Designing a minibinder against a DUF6876 domain protein

How does a small protein hold a surface that mixes a strand's backbone, nonpolar side chains and polar groups that water already satisfies? That is the problem posed by this site on a DUF6876 domain-containing protein from the Chryseobacterium group. None of these binders has been made or assayed, and all structures and outcomes are computed.

Target sequence: MKNLFVTTTLNHYLQAKNAFTIVNQIIKLQNNQQVFNEEFQVWKITKIDEITFSMERQDGNLNTILLHYFQSASIKIFELTVWLENTTLYFPNER

Starting binder, 64 residues: PKTEEIKPLFRKLEKKGGYVVYTITDENGKVLFEDEVPAEDFTDEVLEKWDDKINALWNERMNQ

Backbone model:
Amino acid sequence: MKNLFVTTTLNHYLQAKNAFTIVNQIIKLQNNQQVFNEEFQVWKITKIDEITFSMERQDGNLNTILLHYFQSASIKIFELTVWLENTTLYFPNER
Amino acid sequence: PKTEEIKPLFRKLEKKGGYVVYTITDENGKVLFEDEVPAEDFTDEVLEKWDDKINALWNERMNQ
């Protein structure tokens, strides 16, 4: 299992929004060879309905590489974009 | 920027013999929490209650 890191800013946001399950999904998906191959990944998470979220892995040109769905009743966000560079997750505006 | 190592938790829902079973494990596979309800009693409110548990555990682990 790949050890990931998160910036303090993103950590606090995920805690405040009960959204660490998103990170859990990203970790699980790193074991998929289609996802694991790149050092820079764009992840876009969108709430579709009351308990369903989509997670979209994009390339650097906003093309969808992977589309994944999961269920959560406790996440308090409608959308989130995070970047994974090597092993660190952060907000795009932190770069 | 400062970074923190993620200490992941994993949830699993599965049907076993007429029950829906919810399990939380750590990165090493250690079971930290397990609960179940009869399948006819499984609702979004039950899922929310169980997800409140994993969020509480996650916040404890990441607040160190």

Each candidate is built from and compared with the baseline, the best design so far. Mutations are always in the binder.

1. Q: What does P1->Y + P8->L + M62->G do? Binder P1 rests on target T7, P8 on target I27, and the helix residue M62 on target N11 and F20. A: It brings a large predicted loss, and the baseline stays. The binder can no longer be placed reliably, so contacts cannot identify a cause. Losing a loop proline and putting glycine in a helix may both loosen the structure.

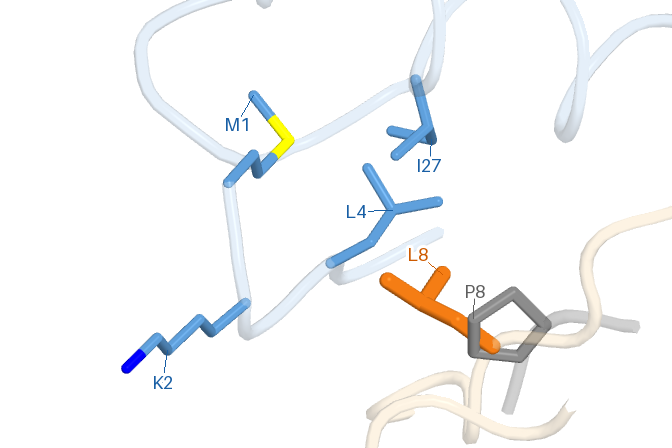
P8->L near target M1, K2, L4 and I27, with the old side chain gray, the new one orange and target residues blue. These views use one predicted model apiece and draw its polar contacts as dashes; only those that persist from model to model count as bonds in the text.

2. Q: How does E4->Q + F10->L + D51->G fare? On the binder's strands, E4 hydrogen-bonds to target T8 and N11, and F10 covers target N24, I27 and K28. In its helix, D51 bonds to the backbone of target A73. A: The set is predicted to be neutral and is not kept. Q4 retains the N11 bond and backbone pairing with target V6, while L10 and G51 only graze the target. Neither old side chain at 10 or 51 seems essential.

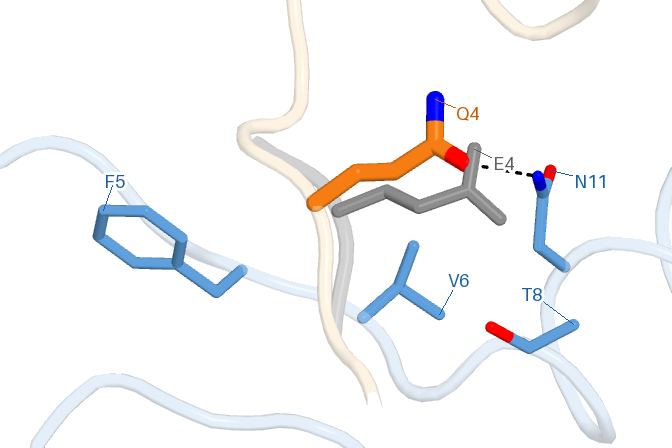
E4->Q beside target F5, V6, T8 and N11.

3. Q: What follows from E4->W + I6->K + W58->F? Binder E4 bonds to target T8 and N11, loop residue I6 nestles among target L4, F5, V6 and V23, and helical W58 meets target F20 and N24. A: Predicted affinity is far lower, with no dependable bound arrangement, and the candidate is dropped. Burying lysine's charge among nonpolar groups is a plausible cost, though the other mutations may contribute.

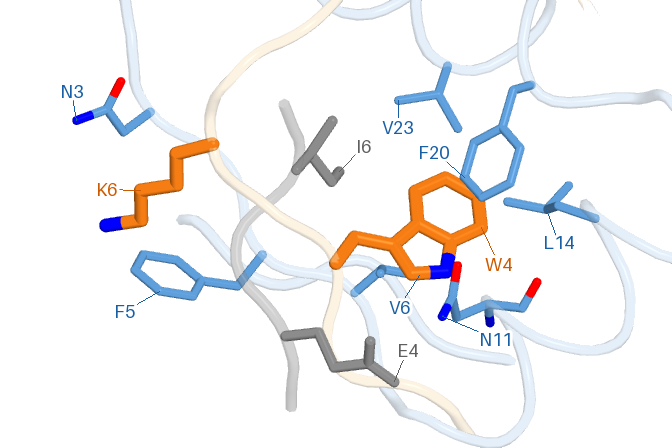
I6->K + E4->W, overlaid on the baseline's pose, with target F5, V6, N11, F20 and V23.

4. Q: And D44->M + L47->M + M62->Y, all in the binder's helix? D44 touches target I51, L47 target A73, and M62 target N11 and F20. A: The trio is predicted to destabilize the complex greatly and is set aside. Its placement is uncertain, leaving the cause open. One possibility is that a rigid ring fits poorly where flexible methionine sits.

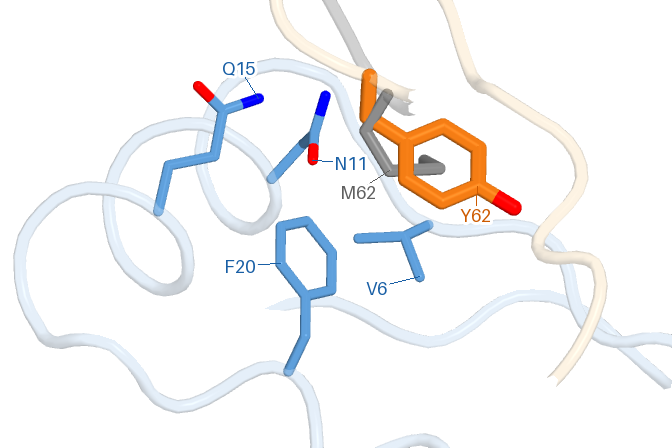
M62->Y near target V6, N11, Q15 and F20.

5. Q: What about the strand mutations E5->D + F10->Y? Binder E5 lies against target F5, and F10 against target N24, I27 and K28. A: They are predicted to be strongly deleterious, so the baseline stands. No trustworthy complex emerges to explain why. Aspartate generally suits strands poorly, and tyrosine's hydroxyl may be costly to bury.

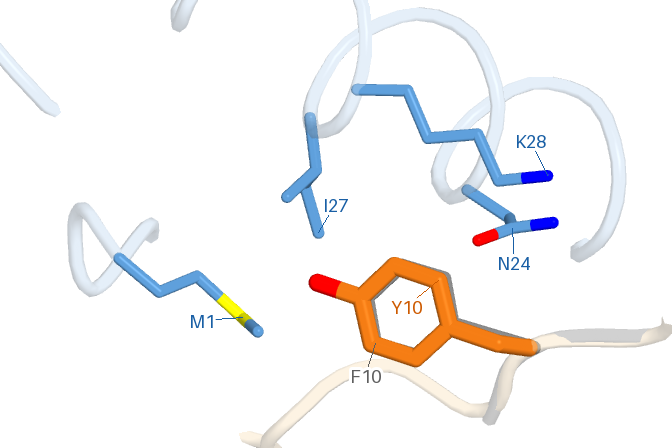
F10->Y, overlaid on the baseline's pose, with target M1, N24, I27 and K28.

6. Q: What happens with K2->E + I54->F? Binder K2, in a loop, pairs through its backbone with target T8, while helical I54 has no consistent partner. A: A large predicted gain makes this the new baseline. E2 keeps the pairing, F54 reaches target F20 and N24, and neighboring binder N55 now engages F20 too, although binder F10 leaves N24 and M62 leaves F20. The ring plausibly covers surface that isoleucine cannot reach, but neither mutation is tested alone.

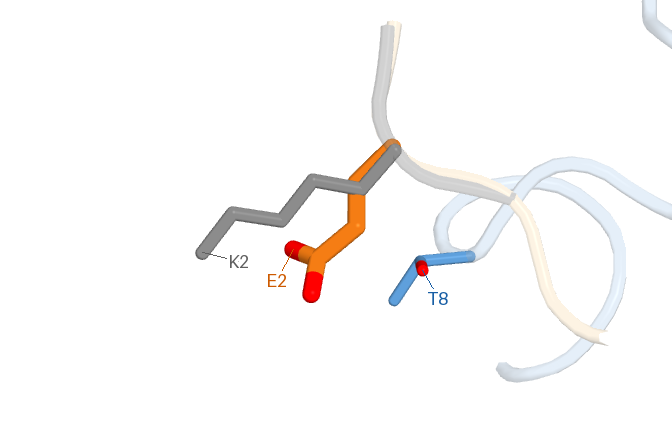
K2->E beside target T8.

7. Q: What is the effect of E4->V + D51->E? Binder E4 hydrogen-bonds to target T8 and N11, and D51 to target S72 and the A73 backbone. A: Predicted affinity is about the same, and neither is retained. V4 keeps only the backbone pairing with target V6, while E51 bonds to target T21 and S72. At position 4, the backbone probably matters more than the side-chain bonds.

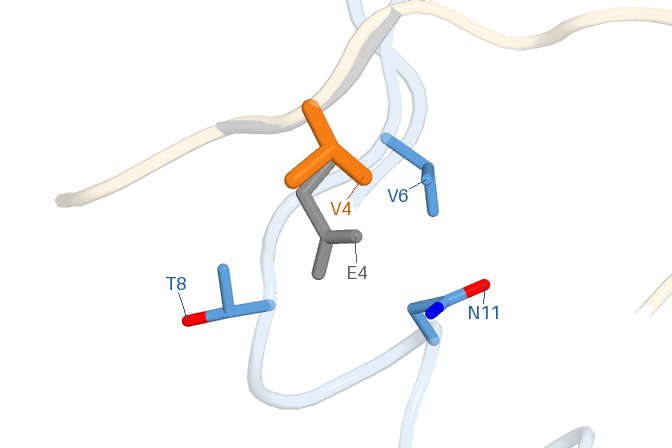
E4->V near target V6, T8 and N11.

8. Q: How does E2->K + R11->P compare? Binder E2 pairs with the backbone of target T8, and R11, on the second strand, touches target T21 and bonds to the Q71 backbone. A: The pair is predicted to be neutral, leaving the baseline in place. K2 preserves the pairing, and P11 merely brushes target N24. This suggests that arginine is dispensable, and points toward F54 as the source of candidate 6's predicted gain.

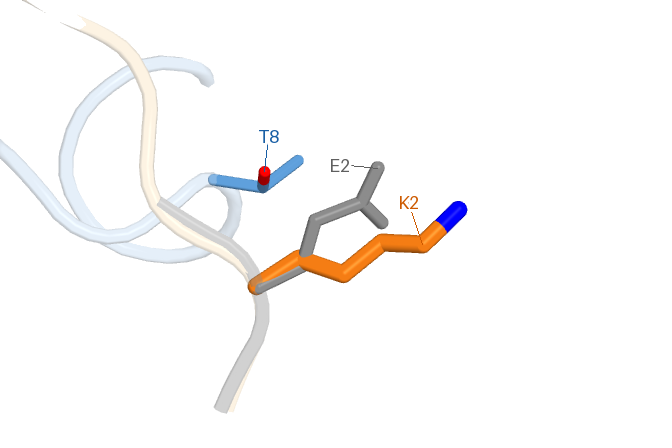
E2->K beside target T8.

9. Q: What comes of D51->E + F54->D? Binder D51 bonds to target S72 and A73, and F54 leans on target F20 and N24. A: There is little predicted change, and the baseline is unaltered. D54 has no lasting contact, but E51 spreads hydrogen bonds across target S72, A73 and S74. These may offset the missing ring, so an aromatic residue at 54 is apparently not the only option.

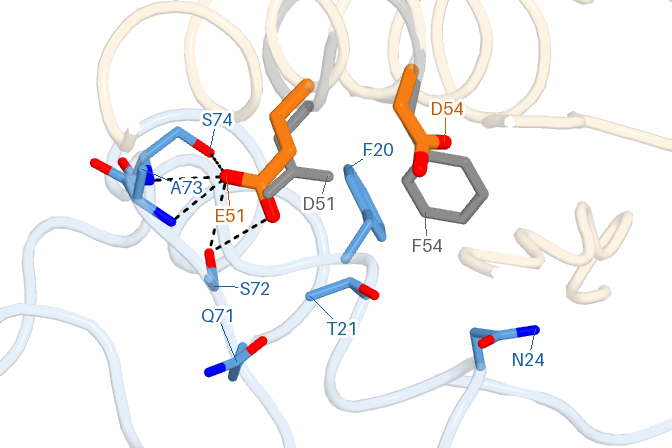
D51->E + F54->D with target F20, N24, S72, A73 and S74.

10. Q: Where does P1->R + R11->E + E48->R lead? Binder P1 contacts target T7, R11 target T21 and Q71, and helical E48 target A73. A: The predicted loss is large, and all are discarded. Without a credible bound model, contacts offer no explanation. Reversing charges at 11 and 48 could disturb either the interface or the binder's own fold.

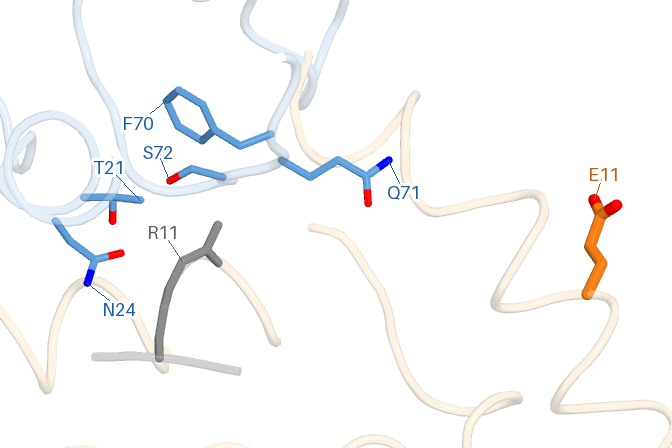
R11->E, overlaid on the baseline's pose, with target T21, N24, F70, Q71 and S72.

11. Q: What does E2->K + D44->I + N59->A do? Binder E2 pairs with target T8, D44 touches target I51 close to the acidic E50, and helical N59 hydrogen-bonds to target Q15. A: The set is predicted to stabilize the complex, and all three carry forward. K2 keeps the pairing, I44 rests against E50 and I51, and A59 touches Q15 without the bond. Replacing charge repulsion with nonpolar contact at 44 is a likely reason, though it is not isolated.

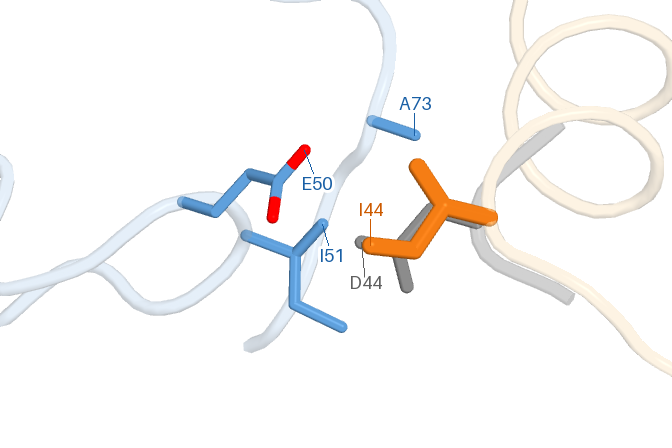
D44->I near target E50, I51 and A73.

12. Q: And R11->N + E48->D? Binder R11 reaches target T21 and Q71, while E48 sits against target A73. A: Predicted affinity is lower, so the baseline holds. D48 still meets A73, but N11 only skims target N24 and K28, and binder N55 loses its bond to target S74. Since proline at 11 is tolerated in candidate 8, losing arginine's contacts seems insufficient as a cause. Aspartate's weaker preference for helices may contribute.

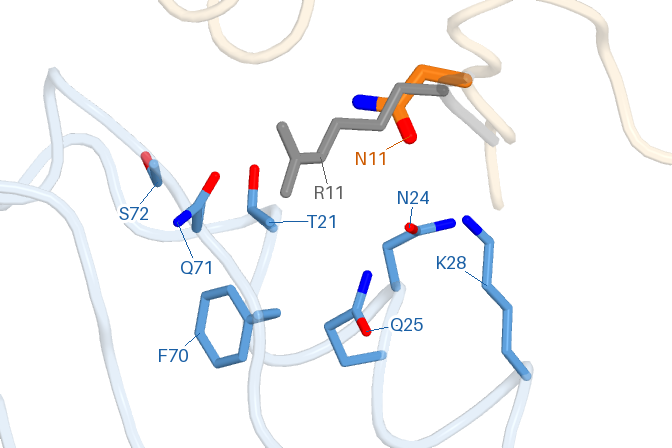
R11->N with target T21, N24, K28 and Q71.

13. Q: How does E5->P + R11->K fare? Binder E5 now bonds to target N3 and lies on target F5, and R11 contacts target T21 and Q71. A: The pair is predicted to be beneficial and joins the baseline. P5 stays on F5, while K11 gives up Q71 and hydrogen-bonds to T21. Proline may hold the chain in its bound shape, and lysine may suit the distance to T21, but their effects cannot be separated.

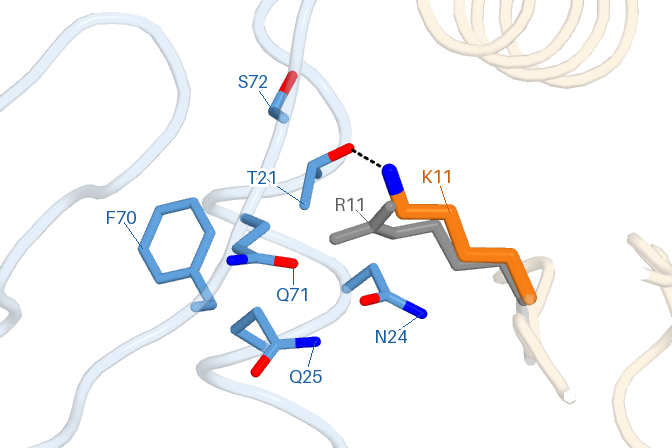
R11->K with target T21, N24, Q25 and Q71.

14. Q: What follows from I6->H + F54->L + M62->N? Binder I6 sits among target L4, F5, V6 and V23, F54 covers target F20 and N24, and M62 grazes target V6 and N11. A: This is predicted to be highly deleterious and is not adopted. The binding geometry is unresolved. As in candidate 3, a polar residue at 6 is a suspect, though losing the ring at 54 could also matter.

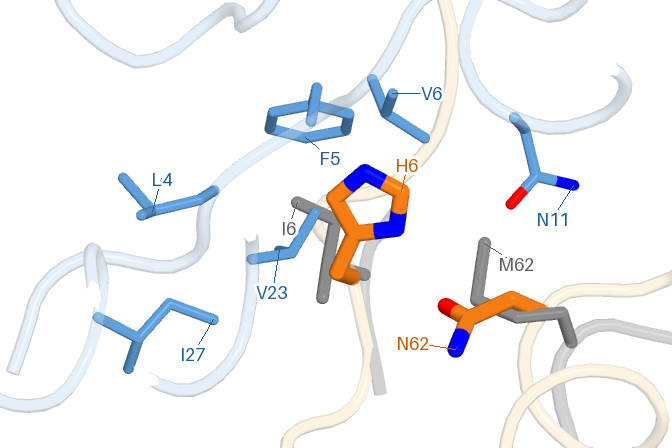
I6->H + M62->N, overlaid on the baseline's pose, with target L4, F5, V6, N11 and V23.

15. Q: What about K2->W + P5->N + P8->E? Binder K2 pairs with target T8, while P5 and P8 lie against target F5 and I27, respectively. A: Predicted affinity falls sharply, and the baseline remains. No convincing placement is found. Swapping both prolines for polar residues may make the segment more flexible and less suited to its nonpolar partners, though tryptophan's role is unknown.

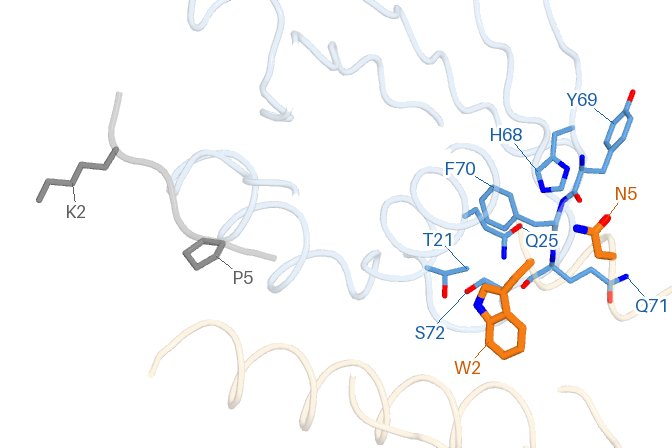
K2->W + P5->N, overlaid on the baseline's pose, with target T21, Q25, H68, Y69 and F70.

16. Q: What happens with P1->Y + K2->N? At the binder's tip, P1 touches target T7 and K2 pairs with target T8. A: The mutations are predicted to be neutral and are not kept. Y1 still meets T7, and N2 maintains the backbone pairing. The tip appears tolerant, which suggests that candidate 1's predicted loss arises at position 8 or 62.

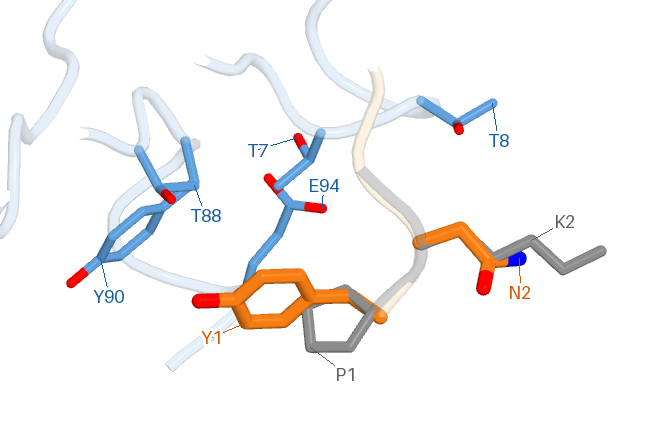
K2->N + P1->Y with target T7, T8, T88, Y90 and E94.

The best design overall is candidate 13, which differs from the start by E5->P + R11->K + D44->I + I54->F + N59->A. Its predicted affinity is far higher than the start's, and its interface is modelled with confidence.

Final sequence: PKTEPIKPLFKKLEKKGGYVVYTITDENGKVLFEDEVPAEDFTIEVLEKWDDKFNALWAERMNQ

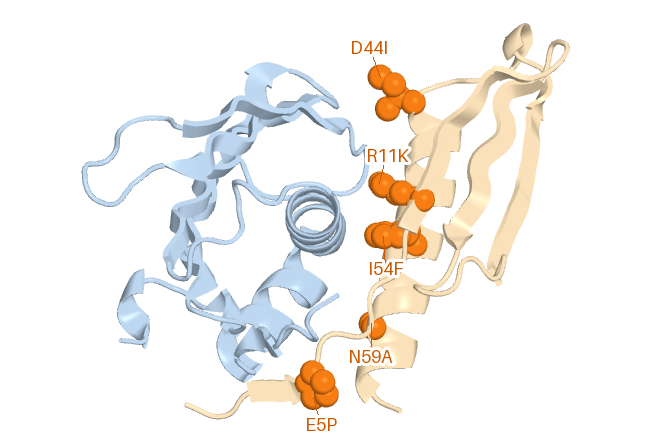
The final complex, with the target pale blue, the binder pale orange and side chains that differ from the start as orange spheres.

The predictions favor a binder whose backbone at positions 2, 4 and 6 pairs with target T8, V6 and L4. Side chains at 1, 2 and 4 can vary somewhat. Nonpolar residues are favored further along: proline at 5 against target F5, isoleucine at 6 beside target V6 and V23, and proline at 8 against target I27.

On the binder's helix, the favored arrangement sets aromatic F54 and W58 over target F20 and N24, with N55 bonding to target S74 and the backbone of N18 and F20. An acid at 51 can engage the target's S72 to S74 loop, but seems optional. The best design also has a nonpolar residue at 44 beside target E50 and I51, alanine at 59 by target Q15 and, on the second strand, lysine at 11 bonding to target T21.

The predictions argue against polar residues at 6, replacing P8, aspartate or asparagine at 5, an acid facing target E50, and reversing the charges at 11 and 48. Every candidate that replaces M62 also shows a large predicted loss. Because all these mutations come in combinations, each preference remains an inference.